Q: What is the target, and where does the binder sit?

A: It is ribosome-binding factor A from Pseudomonadota. The site spans a beta sheet and nearby helices, mixing charged, aromatic and aliphatic side chains. All structures and outcomes here are computed, not measured.

Q: The target sequence is: MPKDYSRTQRVADQIQRELAVLIETEVKDPRVGRITITGVEVTRDYSHAKIYYTSLGNKEDRVAIEEGLQHASGFLRSQLSSRIRLRVIPQLHFIYDESVERGLYLSQLIDKATGKI

The starting nanobody, numbered sequentially rather than by an antibody scheme, is: QVQLVESGGGLVQPGGSLRLSCAASGFIFRLYEINWVRQPPGKGLEWVSDILGGTGFATYADSVEGRFTIIRDNDKKMVYLQMTSLKTEDTAVYYCARGPFRRHRPNALAGLDYEGQGTQVTVSS

This is the structural model for those sequences.
């Protein structure tokens, strides 16, 4: 990594890696489904983290996914405390990242218009 | 249809206060991050603040932190921006916008939905 890579960015990258594993292996809530973490941002004091995610489900599934992630957030924060050596483990805030879904739609539209599919 | 309608702008003197409102419709409001962005005269868009749906966690641009407060009411599908200690540099058209804002990503503003007319805030003596 570049030497001027901020400590908050290193922590954010570590949280992203650990959460991806934890959500796949340890969250049994059927509401969560298959999600992909697309990014993490951490506040300067490390007290809060924004966890951006996407899924390929329909809109009705998003409510259920959001509820499942909120239900699991305390468990995930606790599991992070055993995997990441931070004095303060941030409170997790899950945010649906619509930009990936929008990018997929535009790519499909371009492919159809250009004859790729 | 996604709609975000801004109101509450006006003319104020430096040091004054205003409260902007954003009325949302056409989507499941509590699932989305809502932002305030602004366009100063002759300049590009500038991100001001956001607020998350589930937890209500809010963040602010450095230029407004301590002076502005973003508030959401999920039952009424409303977001507010309480502005205090206004400065002439706060003069802008203010828009509310739906979607994630990733502060450190290029083109982060381009991914936001802000189709309303905005509301003009003018801070002038």
């Amino acid at each position: 990594m570049p030497k001027d890579y901020s400590r908050t960015q290193r922590v954010a990258d570590q949280i992203q890696r650990e959460l991806a594993v934890l959500i796949e292996t340890e969250v049994k809530d059927p509401r969560v489904g298959r999600i992909t973490i697309t990014g993490v941002e951490v506040t300067r004091d490390y007290s809060h983290a924004k966890i951006y995610y996407t899924s390929l489900g329909n809109k009705e599934d998003r409510v259920a996914i959001e509820e499942g992630l909120q239900h699991a957030s305390g468990f995930l924060r606790s599991q992070l405390s055993s995997r990441i050596r931070l004095r303060v483990i941030p409170q997790l805030h899950f945010i649906y990242d619509e930009s990936v879904e929008r990018g997929l739609y535009l790519s499909q539209l371009i492919d159809k218009a250009t004859g790729k599919i | 249809q996604v709609q975000l309608v801004e109101s509450g702008g006006g003319l104020v003197q430096p040091g004054g206060s205003l409260r902007l409102s954003c009325a949302a419709s056409g989507f499941i409001f509590r699932l989305y991050e809502i932002n305030w962005v602004r366009q100063p005269p002759g300049k590009g868009l500038e991100w001001v603040s956001d607020i998350l749906g589930g937890t209500g966690f809010a963040t602010y641009a450095d230029s407004v932190e301590g002076r502005f407060t973003i508030i959401r009411d999920n039952d009424k599908k409303m977001v507010y921006l309480q502005m205090t200690s206004l400065k002439t540099e706060d003069t802008a058209v203010y828009y509310c916008a739906r979607g994630p804002f990733r502060r450190h990503r290029p083109n982060a503003l381009a991914g936001l939905d802000y189709e309303g007319q905005g509301t003009q805030v003018t801070v002038s003596s």

What is each step compared with?

A: The reference, meaning the best design so far.

Q: True or false: Thr55→Arg in the binder would favor binding.

A: False; it is predicted to disfavor binding, and is dropped. Thr55 rests against and hydrogen-bonds to target His93. The variant has no reliable pose, but arginine may be too long to replace that close polar contact.

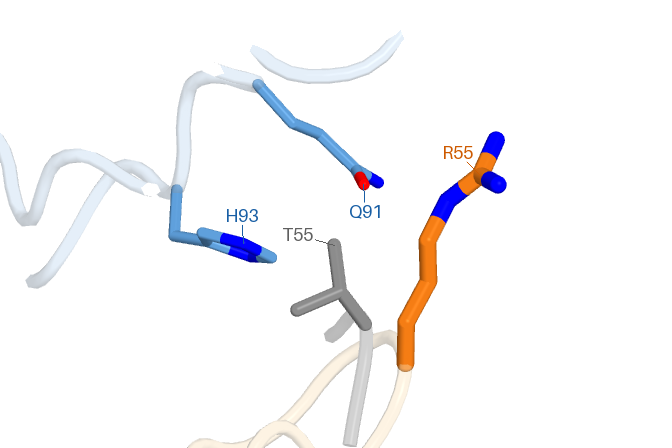
Thr55→Arg near target Gln91 and His93, with the old side chain gray, the new one orange and target residues blue. Only one of the repeated predictions is pictured each time, with dashes for its possible hydrogen bonds; the description keeps to bonds found in a majority of the models.

Q: Would you expect Leu31→Glu with Asp50→Tyr to destabilize the complex?

A: Yes, it is likely greatly destabilized, so the reference stands. Leu31 lies against target Arg62, Val63 and Glu66, and Asp50 forms a salt bridge with target Lys50. The new contacts are uncertain. Charge repulsion near Glu66, loss of the bridge, or both could be responsible.

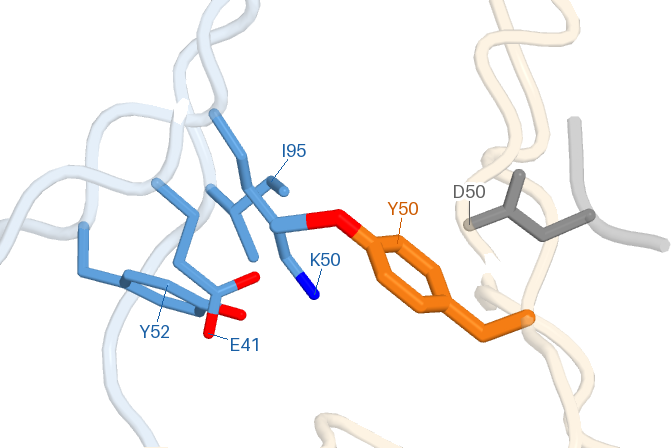
Asp50→Tyr with target Glu41, Lys50, Tyr52 and Ile95.

Q: Is Phe57→Ser an improvement or a regression?

A: A large predicted regression, and it is discarded. The ring nestles against target Thr43, His48 and His93. The variant cannot be placed confidently; serine is probably too small to cover that patch.

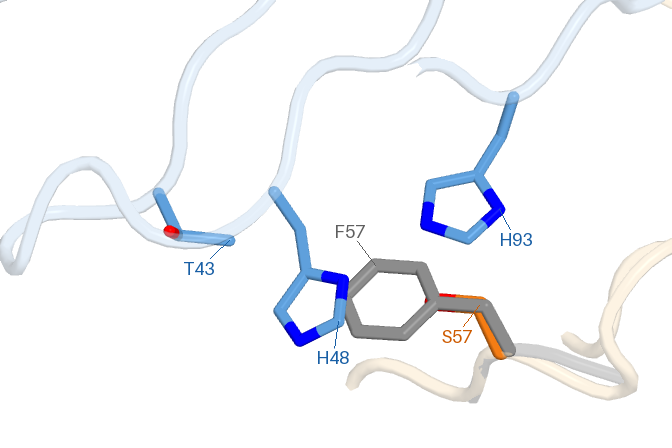
Phe57→Ser, overlaid on the earlier pose, with target Thr43, His48 and His93.

Q: With Glu33→Ser, does the binder become less sticky?

A: Yes, far less in the prediction, so glutamate stays. Glu33 also pairs with target Lys50. No dependable pose emerges, but serine presumably lacks the charge and reach to take over.

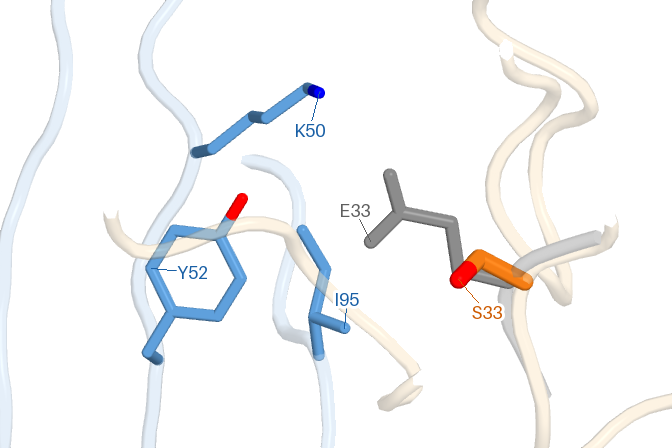
Glu33→Ser, overlaid on the earlier pose, with target Lys50, Tyr52 and Ile95.

Q: True or false: Arg30→Asp with Asp50→Glu would favor binding.

A: False; the pair is predicted to disfavor it strongly, and is dropped. Arg30 bridges to target Glu66 and Glu67, which would probably repel aspartate. Glutamate keeps Asp50's charge but may fit differently against target Lys50. The pose is uncertain, and neither substitution can be blamed alone.

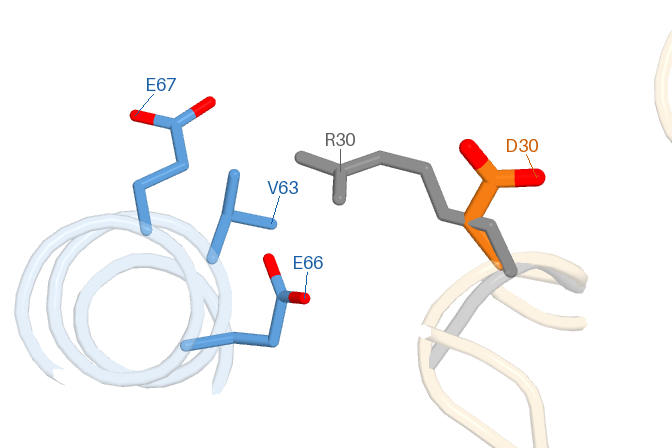
Arg30→Asp, overlaid on the earlier pose, with target Val63, Glu66 and Glu67.

Q: Would you expect Arg30→Pro with Leu52→Phe to destabilize the complex?

A: Yes, likely severely, so neither is kept. Proline cannot make Arg30's salt bridges, while phenylalanine adds bulk where Leu52 meets target Lys50, His93 and Ile95. Either could matter, and there is no trustworthy pose to consult.

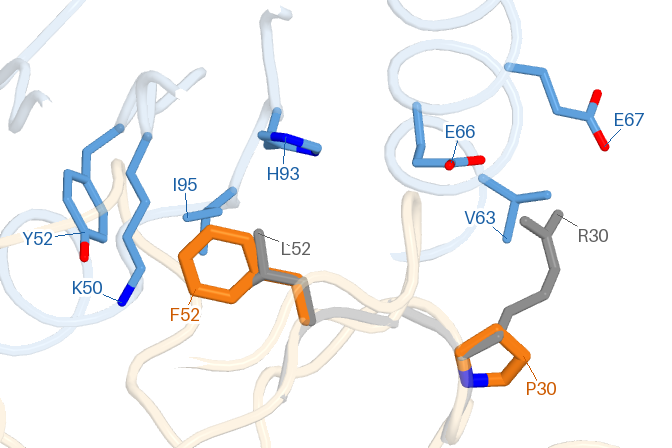
Arg30→Pro and Leu52→Phe, overlaid on the earlier pose, with target residues including Glu66, Glu67, His93 and Ile95.

Q: Is Phe57→Tyr with Arg102→Ser an improvement or a regression?

A: A large modelled regression, leaving the reference unchanged. Binder Arg102 hydrogen-bonds to the target's Thr38, leans on its Tyr52 and pairs with its Asp97. Serine probably cannot span these, though tyrosine's added hydroxyl might also crowd the patch around target His48. The variant's placement is unresolved.

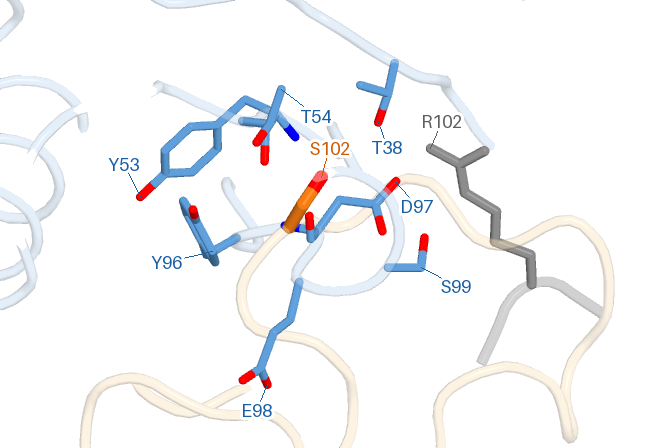
Arg102→Ser, overlaid on the earlier pose, with target residues including Thr38 and Asp97.

Q: With Arg98→Ser and Phe101→Lys, does the binder become less sticky?

A: No, it is predicted to be about equally sticky, and the reference stays. Lys101 preserves Phe101's hydrogen bond to target Tyr52, which uses the binder's backbone. Ser98 only grazes target Glu98, losing Arg98's salt bridge, and binder Arg102 loses a hydrogen bond to target Thr38. However, binder Asp113 no longer sits near the like-charged Glu98, which may compensate.

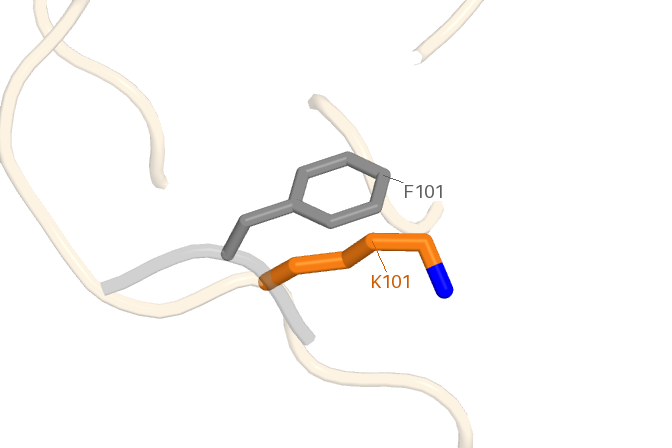
Phe101→Lys, with no target residue close enough to draw.

Q: True or false: Pro100→Val would favor binding.

A: False; predicted binding is about the same, so proline stays. Pro100 touches target Tyr52, whereas valine meets target Arg102 and makes a backbone hydrogen bond with target Glu98. Binder Phe101 gains packing against the target's Glu98 and Ser99 but loses its bond to Tyr52. Binder Arg98's salt bridge and Leu31's contact with target Arg62 also go. The changes seem to cancel.

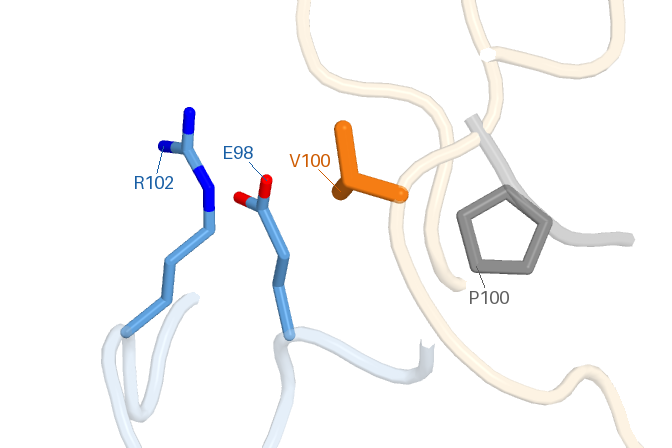
Pro100→Val, with the old binder overlaid on the new pose, near target Glu98 and Arg102.

Q: Would you expect Gly111→Leu to destabilize the complex?

A: No, it is likely stabilized, and this step sets a new reference. Glycine has no steady target contact, while leucine packs against target Arg102. Arginine's hydrocarbon stem plausibly offers it a nonpolar surface.

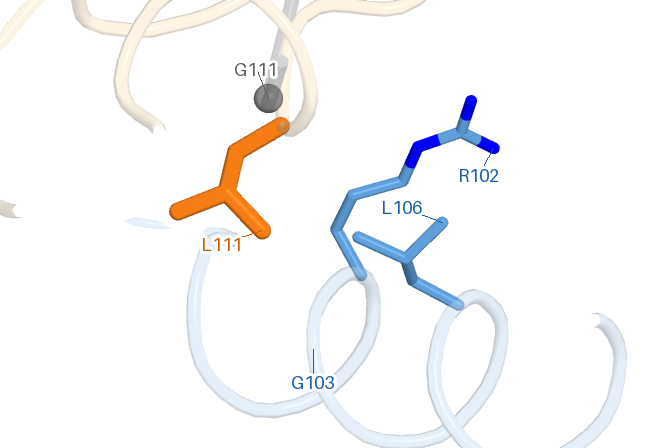
Gly111→Leu with target Arg102, Gly103 and Leu106.

Q: Is Ile28→Thr with His104→Asn an improvement or a regression?

A: A predicted improvement, and both join Leu111 in the reference. Thr28 gives up Ile28's contact with target Val63. His104 skims target Gln9, and Asn104 skims target Glu41 as well. Binder Tyr32 gains packing against target Arg62, Leu31 leaves target Glu66, and Glu33 trades its salt bridge for contact with target Ile95. These shifts do not clearly explain the gain.

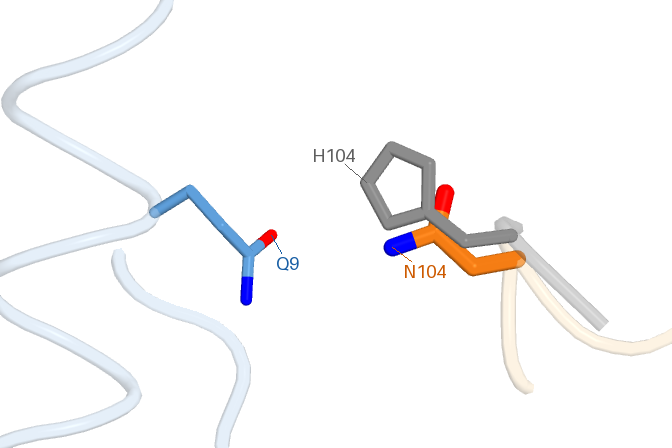
His104→Asn with target Gln9.

Q: With Glu33→Asp and Leu52→Phe, does the binder become less sticky?

A: Yes, it is expected to be far less sticky, and both are dropped. Glu33 and Leu52 each touch target Ile95, with Leu52 also against target His93. Shortening one while enlarging the other may spoil their shared fit, though the new pose is unclear.

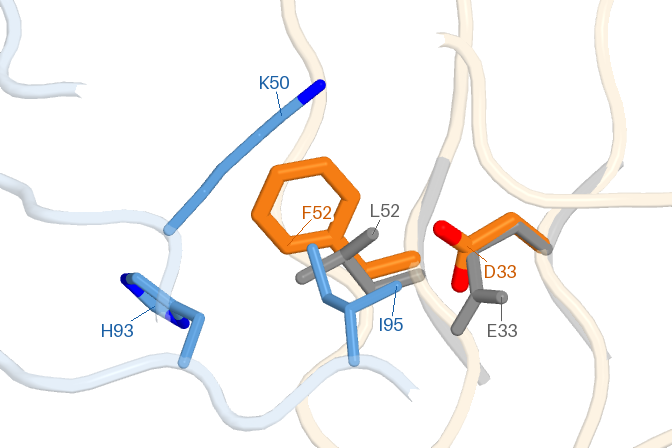
Glu33→Asp and Leu52→Phe with target Lys50, His93 and Ile95.

Q: True or false: Leu52→Phe alone would favor binding.

A: False; it is predicted to disfavor binding, so the reference holds. Like leucine, the ring contacts target His93 and Ile95, adding bulk without a new partner. Target Lys50 regains its bridge to binder Glu33 but loses a hydrogen bond from binder Thr59. The milder setback suggests that Asp33 contributes to the previous step's loss.

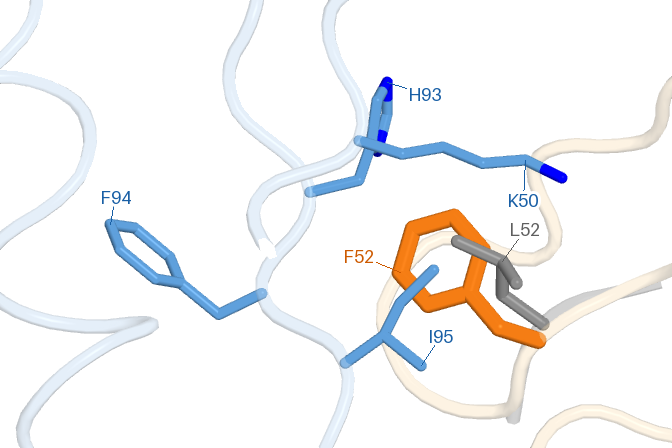
Leu52→Phe with target Lys50, His93, Phe94 and Ile95.

Q: Would you expect Leu52→Phe with Gly53→Met to destabilize the complex?

A: No, it is likely stabilized, and this becomes the reference. Phe52 now reaches target Phe94 as well as His93 and Ile95. Binder Arg30 and Leu31 settle against target Glu66, and Leu31 gains a backbone hydrogen bond with target Tyr96. Some packing against target Val63 and Arg62 goes, as does binder Thr59's bond. Met53 is the only difference from the previous step, yet has no steady target contact. Replacing flexible glycine may reshape or stiffen the loop carrying the ring.

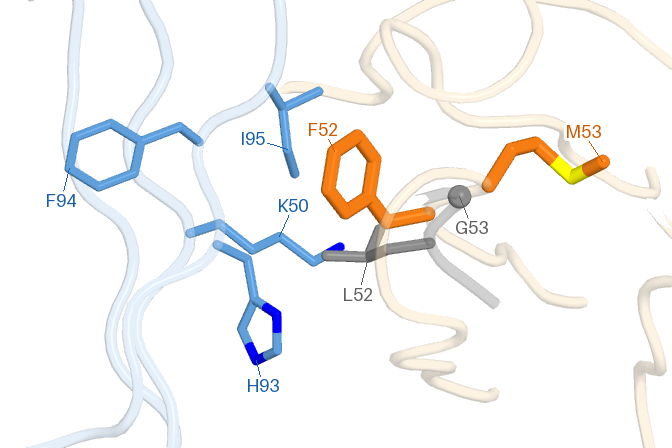
Leu52→Phe and Gly53→Met with target Lys50, His93, Phe94 and Ile95.

Q: Is Phe52→Leu with Leu111→Gly an improvement or a regression?

A: A large predicted regression, so neither is kept. Leu52 picks up target Lys50 but loses target Phe94. Gly111 makes a backbone hydrogen bond to target Arg102, replacing leucine's faint contacts with target Arg102, Gly103 and Leu106. Binder Arg30 and Leu31 lose their packing against target Glu66. New contacts, including binder Met53 against that glutamate and binder Asp62 with target Arg44, apparently cannot compensate. The two reversions' effects cannot be separated.

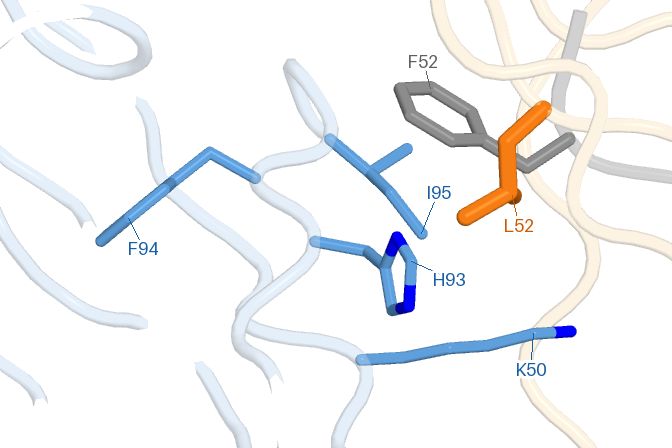
Phe52→Leu with target Lys50, His93, Phe94 and Ile95.

Q: Which design is best overall?

A: The one carrying Ile28→Thr, Leu52→Phe, Gly53→Met, His104→Asn and Gly111→Leu. It is predicted to bind far better than the start, with a confidently modelled interface.

Its sequence is: QVQLVESGGGLVQPGGSLRLSCAASGFTFRLYEINWVRQPPGKGLEWVSDIFMGTGFATYADSVEGRFTIIRDNDKKMVYLQMTSLKTEDTAVYYCARGPFRRNRPNALALLDYEGQGTQVTVSS

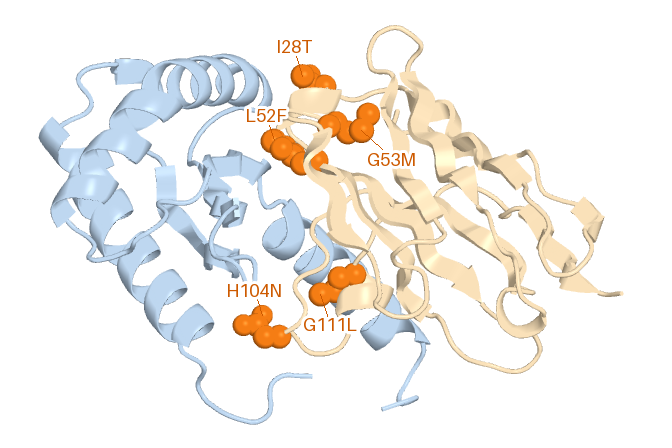
The whole final complex, target pale blue and binder pale orange, with side chains that differ from the start as orange spheres.

Q: What does this target want from a binder?

A: The predictions favor matched charges around a well-packed sheet. In the final model, binder Glu33 and Asp50 pair with target Lys50, and Arg30 with target Glu66 and Glu67. Binder arginines 98, 102, 103 and 105 engage the target's Glu41, Asp97 and Glu98, while binder Asp113 pairs with target Arg102.

For packing, they favor the binder's nonpolar Leu31 against the helix, small polar Thr55 and aromatic Phe57 around target His93, and leucine over glycine at 111. Phe52 suits the target strand from His93 to Ile95, but among these variants only alongside Met53. Binder Thr28 and Asn104 are favored as a pair, and positions 98, 100 and 101 tolerate the substitutions tried.

The predictions argue against shortening binder Glu33 or Phe57 and against arginine at 55. More tentatively, since the evidence comes from paired substitutions, they also discourage replacing binder Arg30, Leu31, Asp50 or Arg102.